# Designing a minibinder against an Ada metal-binding domain protein

The surface covered by this binder is mostly loops, rich in arginine and lysine, with a few threonine, valine and leucine side chains among the charges. It belongs to an Ada metal-binding domain-containing protein from Alphaproteobacteria. Every structure and effect on binding described here was computed rather than measured.

Target sequence: MTKFEPQIISPDAAAEAPPTERDPRWQAVVARDRNADGQFVYAVRTTGVFCRPSCPARLAKPQNVALFDTVALAEAAGFRPCLRCHPKGRSPPRPMPS

Starting binder, 94 residues: HLREYYRMYRRMKYMSEREWRRYVRREIRRSIRRRRLSARRAAQDFIKMLHDTIDFFRYNGMISEYEYERLLRKEDIAMDVAEDVVEEEEAAAQ

Predicted complex (target, then binder):
């Protein structure tokens, strides 16, 4: 193993999660602050999905949330992008399937 | 997987929201019992199946924008139910 890899936090590794409701980034999520979009993402352990701070979907319970500074960190932890808020941007439909 | 995507699509399409909530709750709890999964893993796996189903039909151009929005609503409902089920199961384990 010769490559540097970012820390990986699996969706099941909730035991060491920081107190989300005290995290200033969580306040931006509660406010659905569009100015916070791009600065971090939040992931929901119960669903396995990560979202941008301004996501219009139902607000997750803070005890089920992990905050990540980057999309790459959320993906490394095993979360997948929200279909509603597209934290990685929209993917175009692929060409006719083979 | 393909047969399972079609089966799940039909459930999301044809179940009422009341029937859908009941189905989602039942299936997550069944996964906990039959697959010996934690409540969180069972919920994650179920939501992943919905996500993959929606992605499959959307990416392959098999549903309209109208149907896509309806499927996204069913996924939103399922996420809400999943958080509730996990909370209930973890509280019961205390």
């Amino acid at each position: 193993m010769t490559k540097f890899e970012p820390q990986i936090i699996s969706p099941d590794a909730a035991a060491e999660a920081p107190p989300t409701e005290r995290d200033p980034r969580w306040q931006a999520v509660v406010a659905r602050d569009r100015n916070a979009d791009g600065q971090f993402v939040y992931a929901v352990r119960t669903t396995g999905v990560f979202c941008r701070p301004s996501c219009p979907a139902r607000l997750a319970k803070p005890q089920n949330v992990a905050l990540f500074d980057t999309v790459a960190l959320a993906e490394a932890a095993g979360f997948r992008p929200c279909l509603r808020c597209h934290p990685k941007g929209r993917s175009p439909p692929r060409p006719m399937p083979s | 997987h393909l047969r399972e995507y079609y089966r799940m699509y039909r459930r999301m399409k044809y179940m009422s929201e009341r029937e859908w909530r009941r189905y989602v709750r039942r299936e997550i709890r069944r996964s906990i019992r039959r697959r010996r999964l934690s409540a969180r893993r069972a919920a994650q796996d179920f939501i992943k199946m919905l996500h993959d189903t929606i992605d499959f039909f959307r990416y392959n151009g098999m549903i309209s924008e109208y149907e896509y929005e309806r499927l996204l609503r069913k996924e939103d409902i399922a996420m809400d139910v999943a958080e509730d089920v996990v909370e209930e199961e973890e509280a019961a384990a205390q």

The binder met this surface with its third and fourth helices. On helix 3, I47 lay against target T47, and H51 against target R80 and L83. Helix 4 set L72 against target L83 and R84, then presented a row of acidic side chains to target R84, R58 and K61. A script chose the changes, all in the binder, and each variant was compared with the parent sequence, meaning the best design up to that point.

1. D76E raised predicted affinity sharply. The aspartate on helix 4 already formed a salt bridge with target R84, and glutamate kept it. Binder E69 also gained a bridge to R84, while binder E83 lost a hydrogen bond to target T46. Glutamate is one methylene longer, which may have let the same charge reach the arginine with better geometry. This variant became the parent sequence.

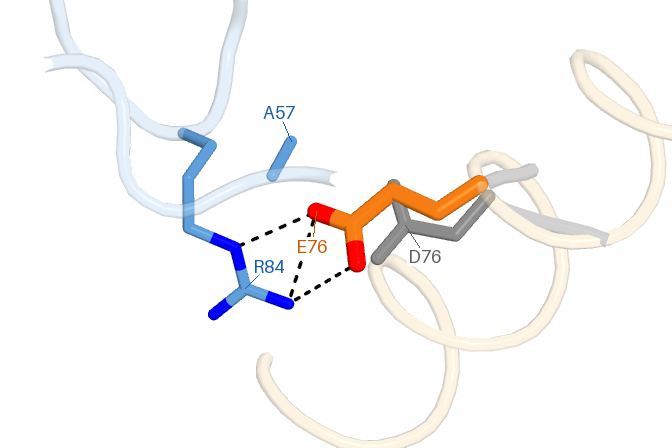
D76E, with the old side chain in gray, the new one in orange, and target A57 and R84 in blue. These views use one predicted model apiece and draw its polar contacts as dashes; the discussion ignores those that don't recur across predictions.

2. With I47N, predicted binding was much weaker. Isoleucine on helix 3 had rested against target T47. Asparagine still did, and it added a backbone hydrogen bond with target R80. That bond probably could not repay the cost of putting a polar amide, which must shed water to pack, in place of a hydrocarbon. I47 stayed.

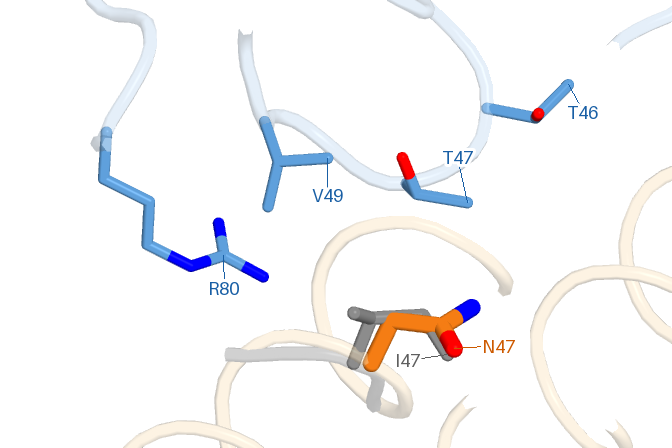
I47N beside target T46, T47, V49 and R80.

3. S64I left predicted affinity about where it was. This binder loop serine only grazed target M96, and isoleucine found no lasting contact. Extra hydrophobic surface presumably offered little without a partner to cover, and the change was not kept.

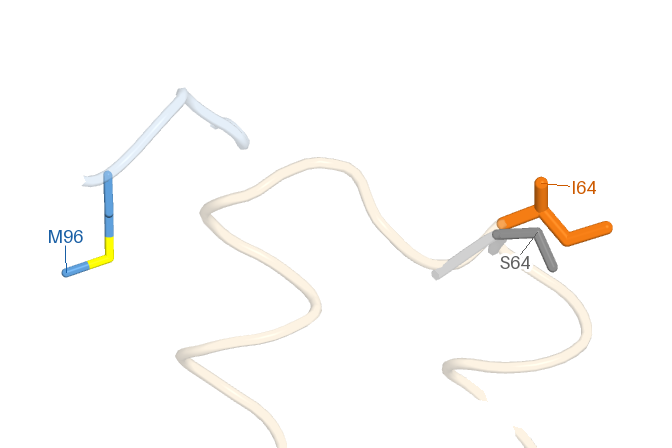
S64I shown with target M96.

4. H51M came out roughly level in the prediction. In the parent sequence, this helix 3 histidine touched target L83 and hydrogen-bonded to the backbone of target P81. Methionine gave up the bond but lay against target V49, R80 and L83, while binder R58 lost contact with target P93. The broader packing may have offset the losses. Histidine remained.

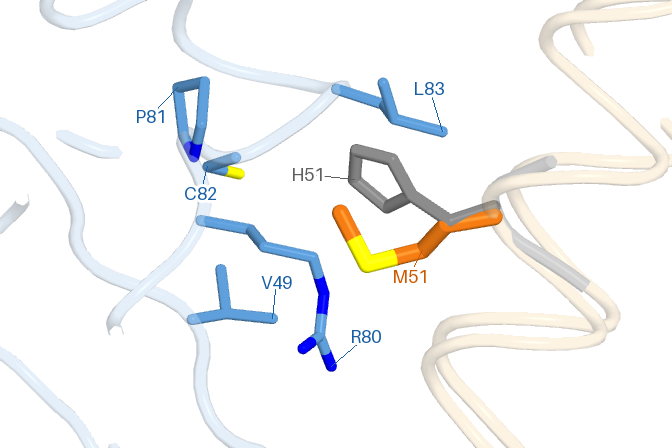
H51M among target V49, R80, P81, C82 and L83.

5. E75Y lowered predicted affinity. Glutamate on helix 4 had hardly reached target L83, whereas tyrosine settled against it. Binder R40 gained a hydrogen bond to target N64, and binder H51 lost its bond to target P81. Since H51M had shed that same bond without penalty, the contacts do not readily explain the decline. The tyrosine was discarded.

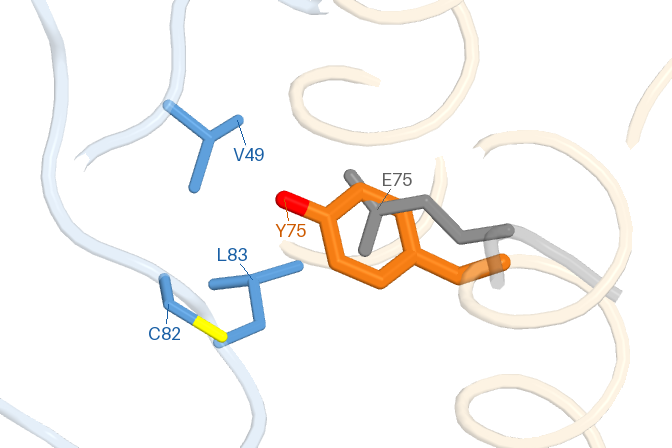
E75Y with target V49, C82 and L83.

6. E87N came out behind in the prediction. The helix 4 glutamate had formed a salt bridge with target K61, but the shorter, neutral asparagine merely brushed target K61, Q63 and N64. Losing the charge pair was the likely cost, and E87 was retained.

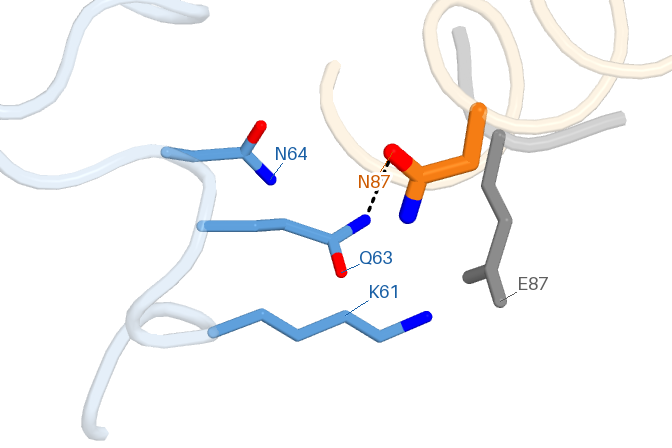
E87N near target K61, Q63 and N64.

7. Y68R made little difference to predicted binding. Arginine preserved the hydrogen bond from this helix 4 position to the backbone of target L83 and added one to target H86. An additional hydrogen bond often brings little because it replaces one with water, which may have been the case here. The parent sequence stood.

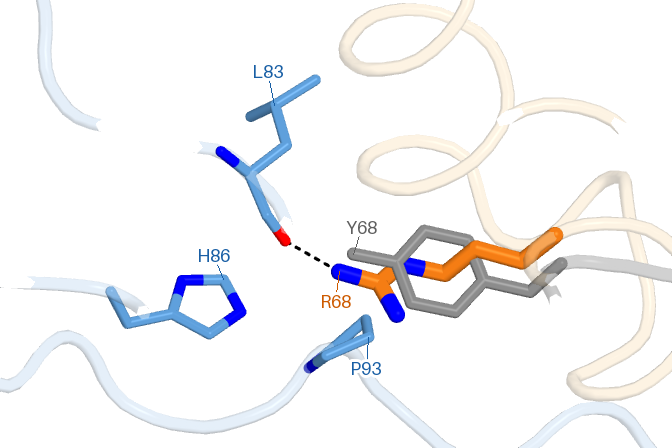
Y68R alongside target L83, H86 and P93.

8. After Y68F, predicted affinity was essentially unchanged. Removing the hydroxyl removed the bond to the target L83 backbone and left the ring just skimming that residue. Binder R58 also came away from target P93. Neither contact appears to have mattered much, and tyrosine stayed.

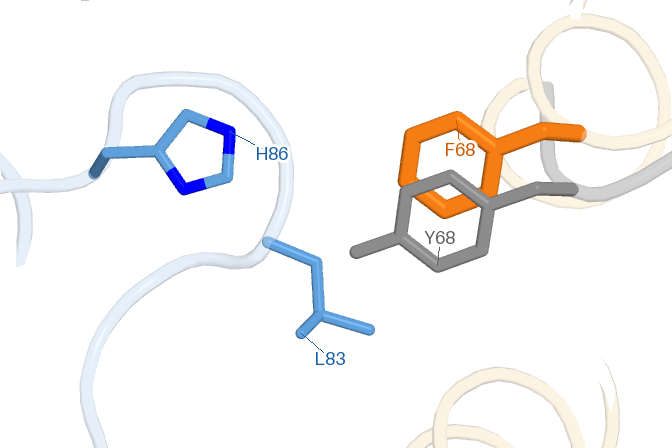
Y68F with target L83 and H86.

9. The pair E75Y/D80E weakened predicted binding. On helix 4, tyrosine again leaned on target L83, and binder H51 again lost its bond to target P81. Binder position 80 stayed against target R58 but traded its salt bridge for a backbone hydrogen bond, while binder D84 picked up a bridge to that arginine. E75Y had fallen behind alone, so D80E evidently did not rescue it, though its own effect is unknown. Neither was kept.

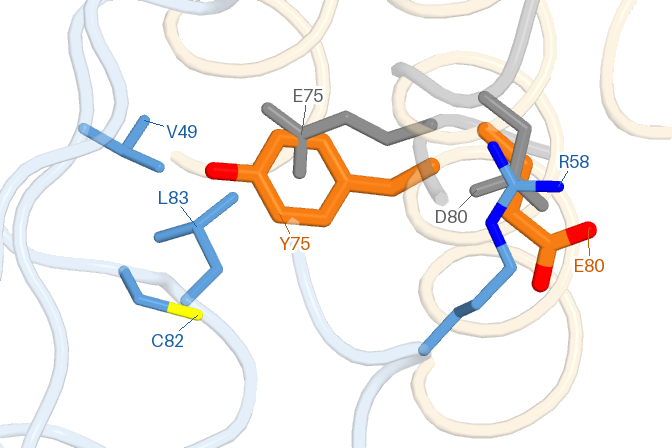
E75Y/D80E with target V49, R58, C82 and L83.

10. With L72K, predicted affinity fell steeply. The helix 4 leucine had nestled against target L83 and R84. The lysine variant could not be placed reliably on the target, so its contacts are unknown. A plausible reading is that it sacrificed hydrophobic packing while bringing a positive charge up to an arginine. Leucine was retained.

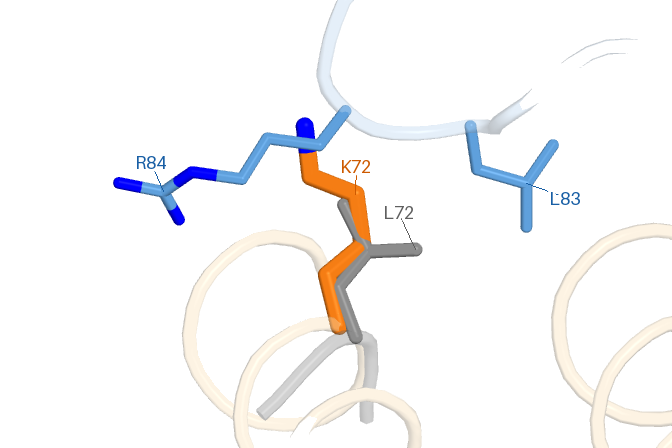
L72K shown with target L83 and R84.

11. G61Y/L72E finished far behind in the prediction. Where the binder's loop glycine had made only glancing contacts, tyrosine lay against target P93, R94 and M96 and bonded to the R94 backbone. Binder E72 still touched target L83, with a hydrogen bond to target H86 and a salt bridge to target R90, but no longer covered target R84. Binder E69 and D80 also lost their bridges to target R84 and R58, respectively. Given L72K, removing the leucine is the natural suspect, although G61Y was not tested alone. Both were dropped.

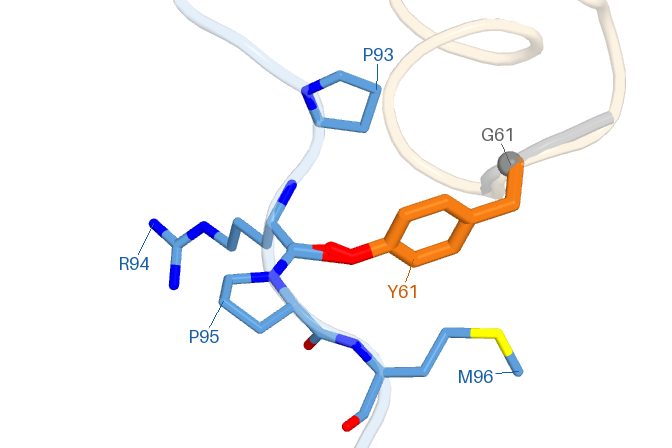
G61Y with target P93, R94, P95 and M96, the old binder overlaid on the new pose.

12. E76M made predicted binding weaker. Glutamate's salt bridge with target R84 gave way to faint contacts with target R58 and R84. Methionine has comparable reach but no charge, suggesting that length helped here only when it delivered a carboxylate. E76 stayed.

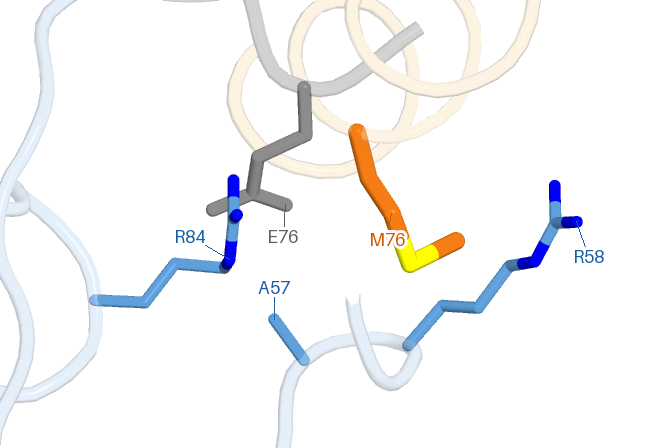
E76M near target A57, R58 and R84.

13. H51E came out ahead in the prediction. Glutamate maintained the packing against target L83 and exchanged the hydrogen bond to target P81 for a salt bridge with target R80. Elsewhere, binder Q44 gained contact with target T47, and binder E76 with target R58, including a backbone hydrogen bond. Because neutral methionine had made no difference at position 51, the charge pair is the likeliest explanation. This variant became the parent sequence.

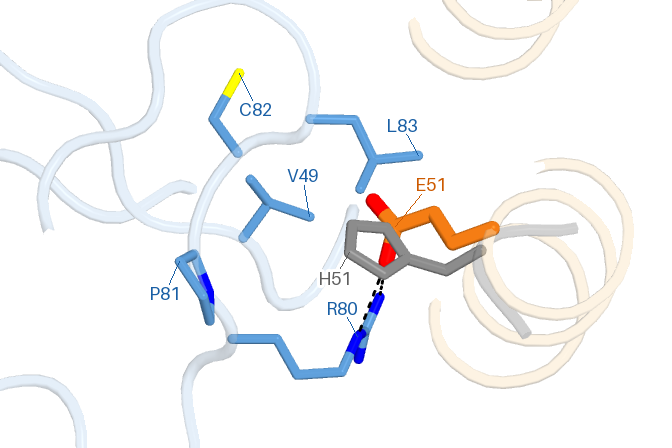
H51E among target V49, R80, P81, C82 and L83.

14. D55R/E76D caused a large fall in predicted affinity. On helix 3, D55 had paired with target R94, whereas arginine only grazed target L83. Binder D76 still bridged to target R84 but lacked glutamate's bond to the target R58 backbone. Binder E69 lost its bridge to R84, and binder I54 and L72 both came off L83. Undoing the first change probably hurt, as might adding positive charge near a basic surface, but their shares cannot be separated. The parent sequence stood.

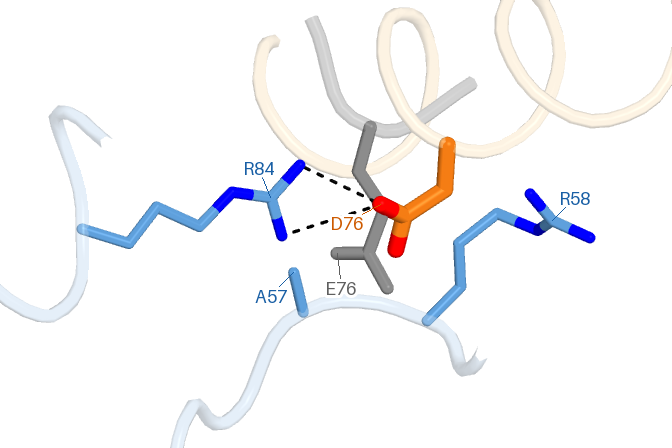
E76D with target A57, R58 and R84.

15. E87N, now in the parent sequence carrying H51E, made predicted binding much weaker. Asparagine formed a hydrogen bond to target N64 this time, but the salt bridge to target K61 was gone again, and binder E76 lost its contacts with target R58. A neutral hydrogen bond seems a poor substitute for this charge pair, and E87 remained.

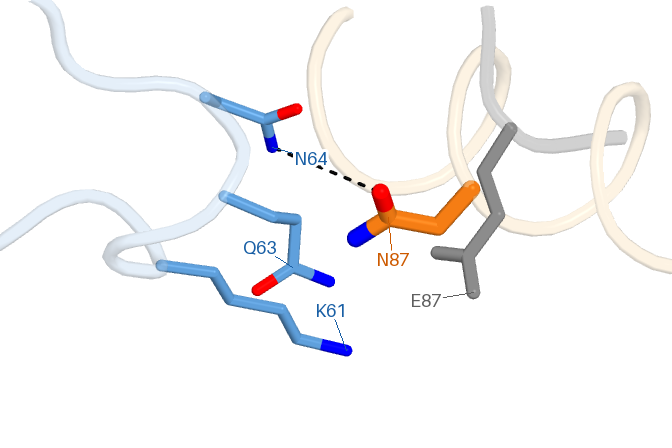
E87N beside target K61, Q63 and N64.

16. With D55E/E75V, predicted affinity rose. Binder position 55 gave up its salt bridge with target R94 and instead rested against target L83. Position 75 went from brushing L83 to having no consistent target contact, and binder E76 lost its contacts with target A57 and R58. Better coverage of L83 may have helped, but the contacts offer no clear explanation, and neither change was tested alone. Both entered the parent sequence.

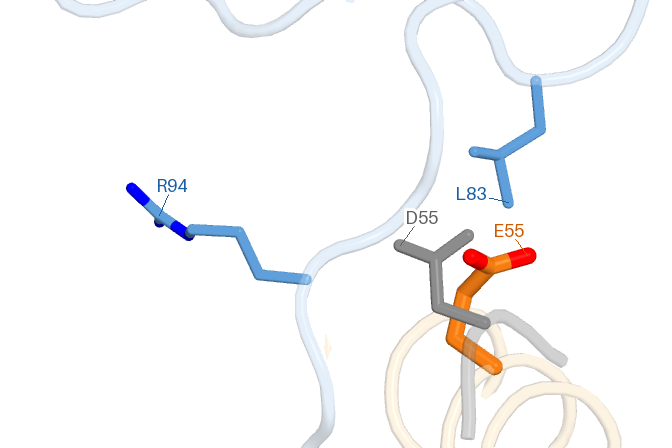
D55E with target L83 and R94.

17. Q44Y/E51Y came out far behind in the prediction. On helix 3, Q44 had bonded to the backbone of target R45 and touched target T47 and G48. Y44 instead lay against target Q7 and G48, with backbone hydrogen bonds to target Q7 and T46. Binder Y51 covered target V49, R80 and L83 but lacked the salt bridge. The binder shifted, and its Y59 left target P93. The lost charge pair and the bulk of two rings could both have contributed, and neither change was kept.

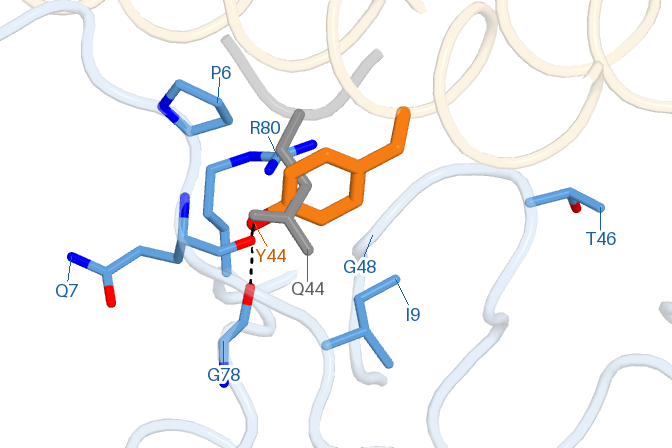
Q44Y with target P6, Q7, I9, T46, G48, G78 and R80.

The best design overall was variant 16, which carried H51E/D55E/E75V/D76E. Its predicted binding was much stronger than that of the starting binder, and its interface was modelled with confidence.

Final binder: HLREYYRMYRRMKYMSEREWRRYVRREIRRSIRRRRLSARRAAQDFIKMLEDTIEFFRYNGMISEYEYERLLRKVEIAMDVAEDVVEEEEAAAQ

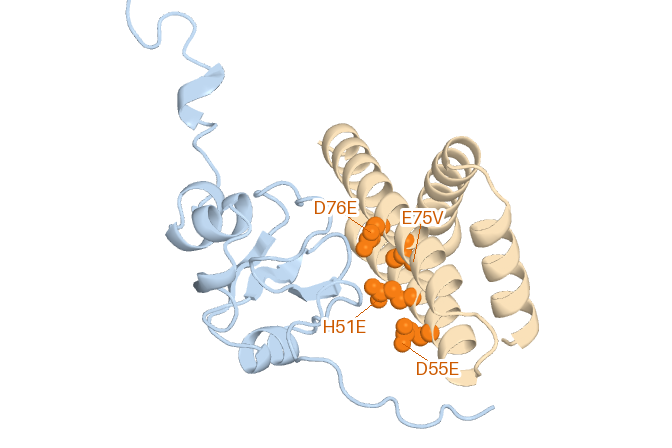
The final complex, with the target in pale blue, the binder in pale orange and the side chains that differ from the start as orange spheres.

Against this target, the predictions favor acidic side chains that reach particular basic residues. The clearest cases were binder E76 with target R84, binder E51 with target R80, and binder E87 with target K61. Both length and charge seemed to count at position 76, where glutamate beat aspartate and methionine. Binder E69 also paired with target R84, and binder D80 and E83 with target R58, though those contributions were never isolated.

Among these charges, the predictions favor hydrophobic side chains at binder I47, against target T47, and binder L72, against target L83 and R84. Binder M79 covered target T47 and V49 but went untested. E55 and V75 were favored as a pair, while binder positions 64 and 68 tolerated the changes tried without benefit.

The predictions argue against polar or charged replacements at binder positions 47 and 72, neutral ones at 76 and 87, and tyrosine at 75. They also give little reason to add contacts for their own sake, since several variants gained hydrogen bonds or packing and still came out behind.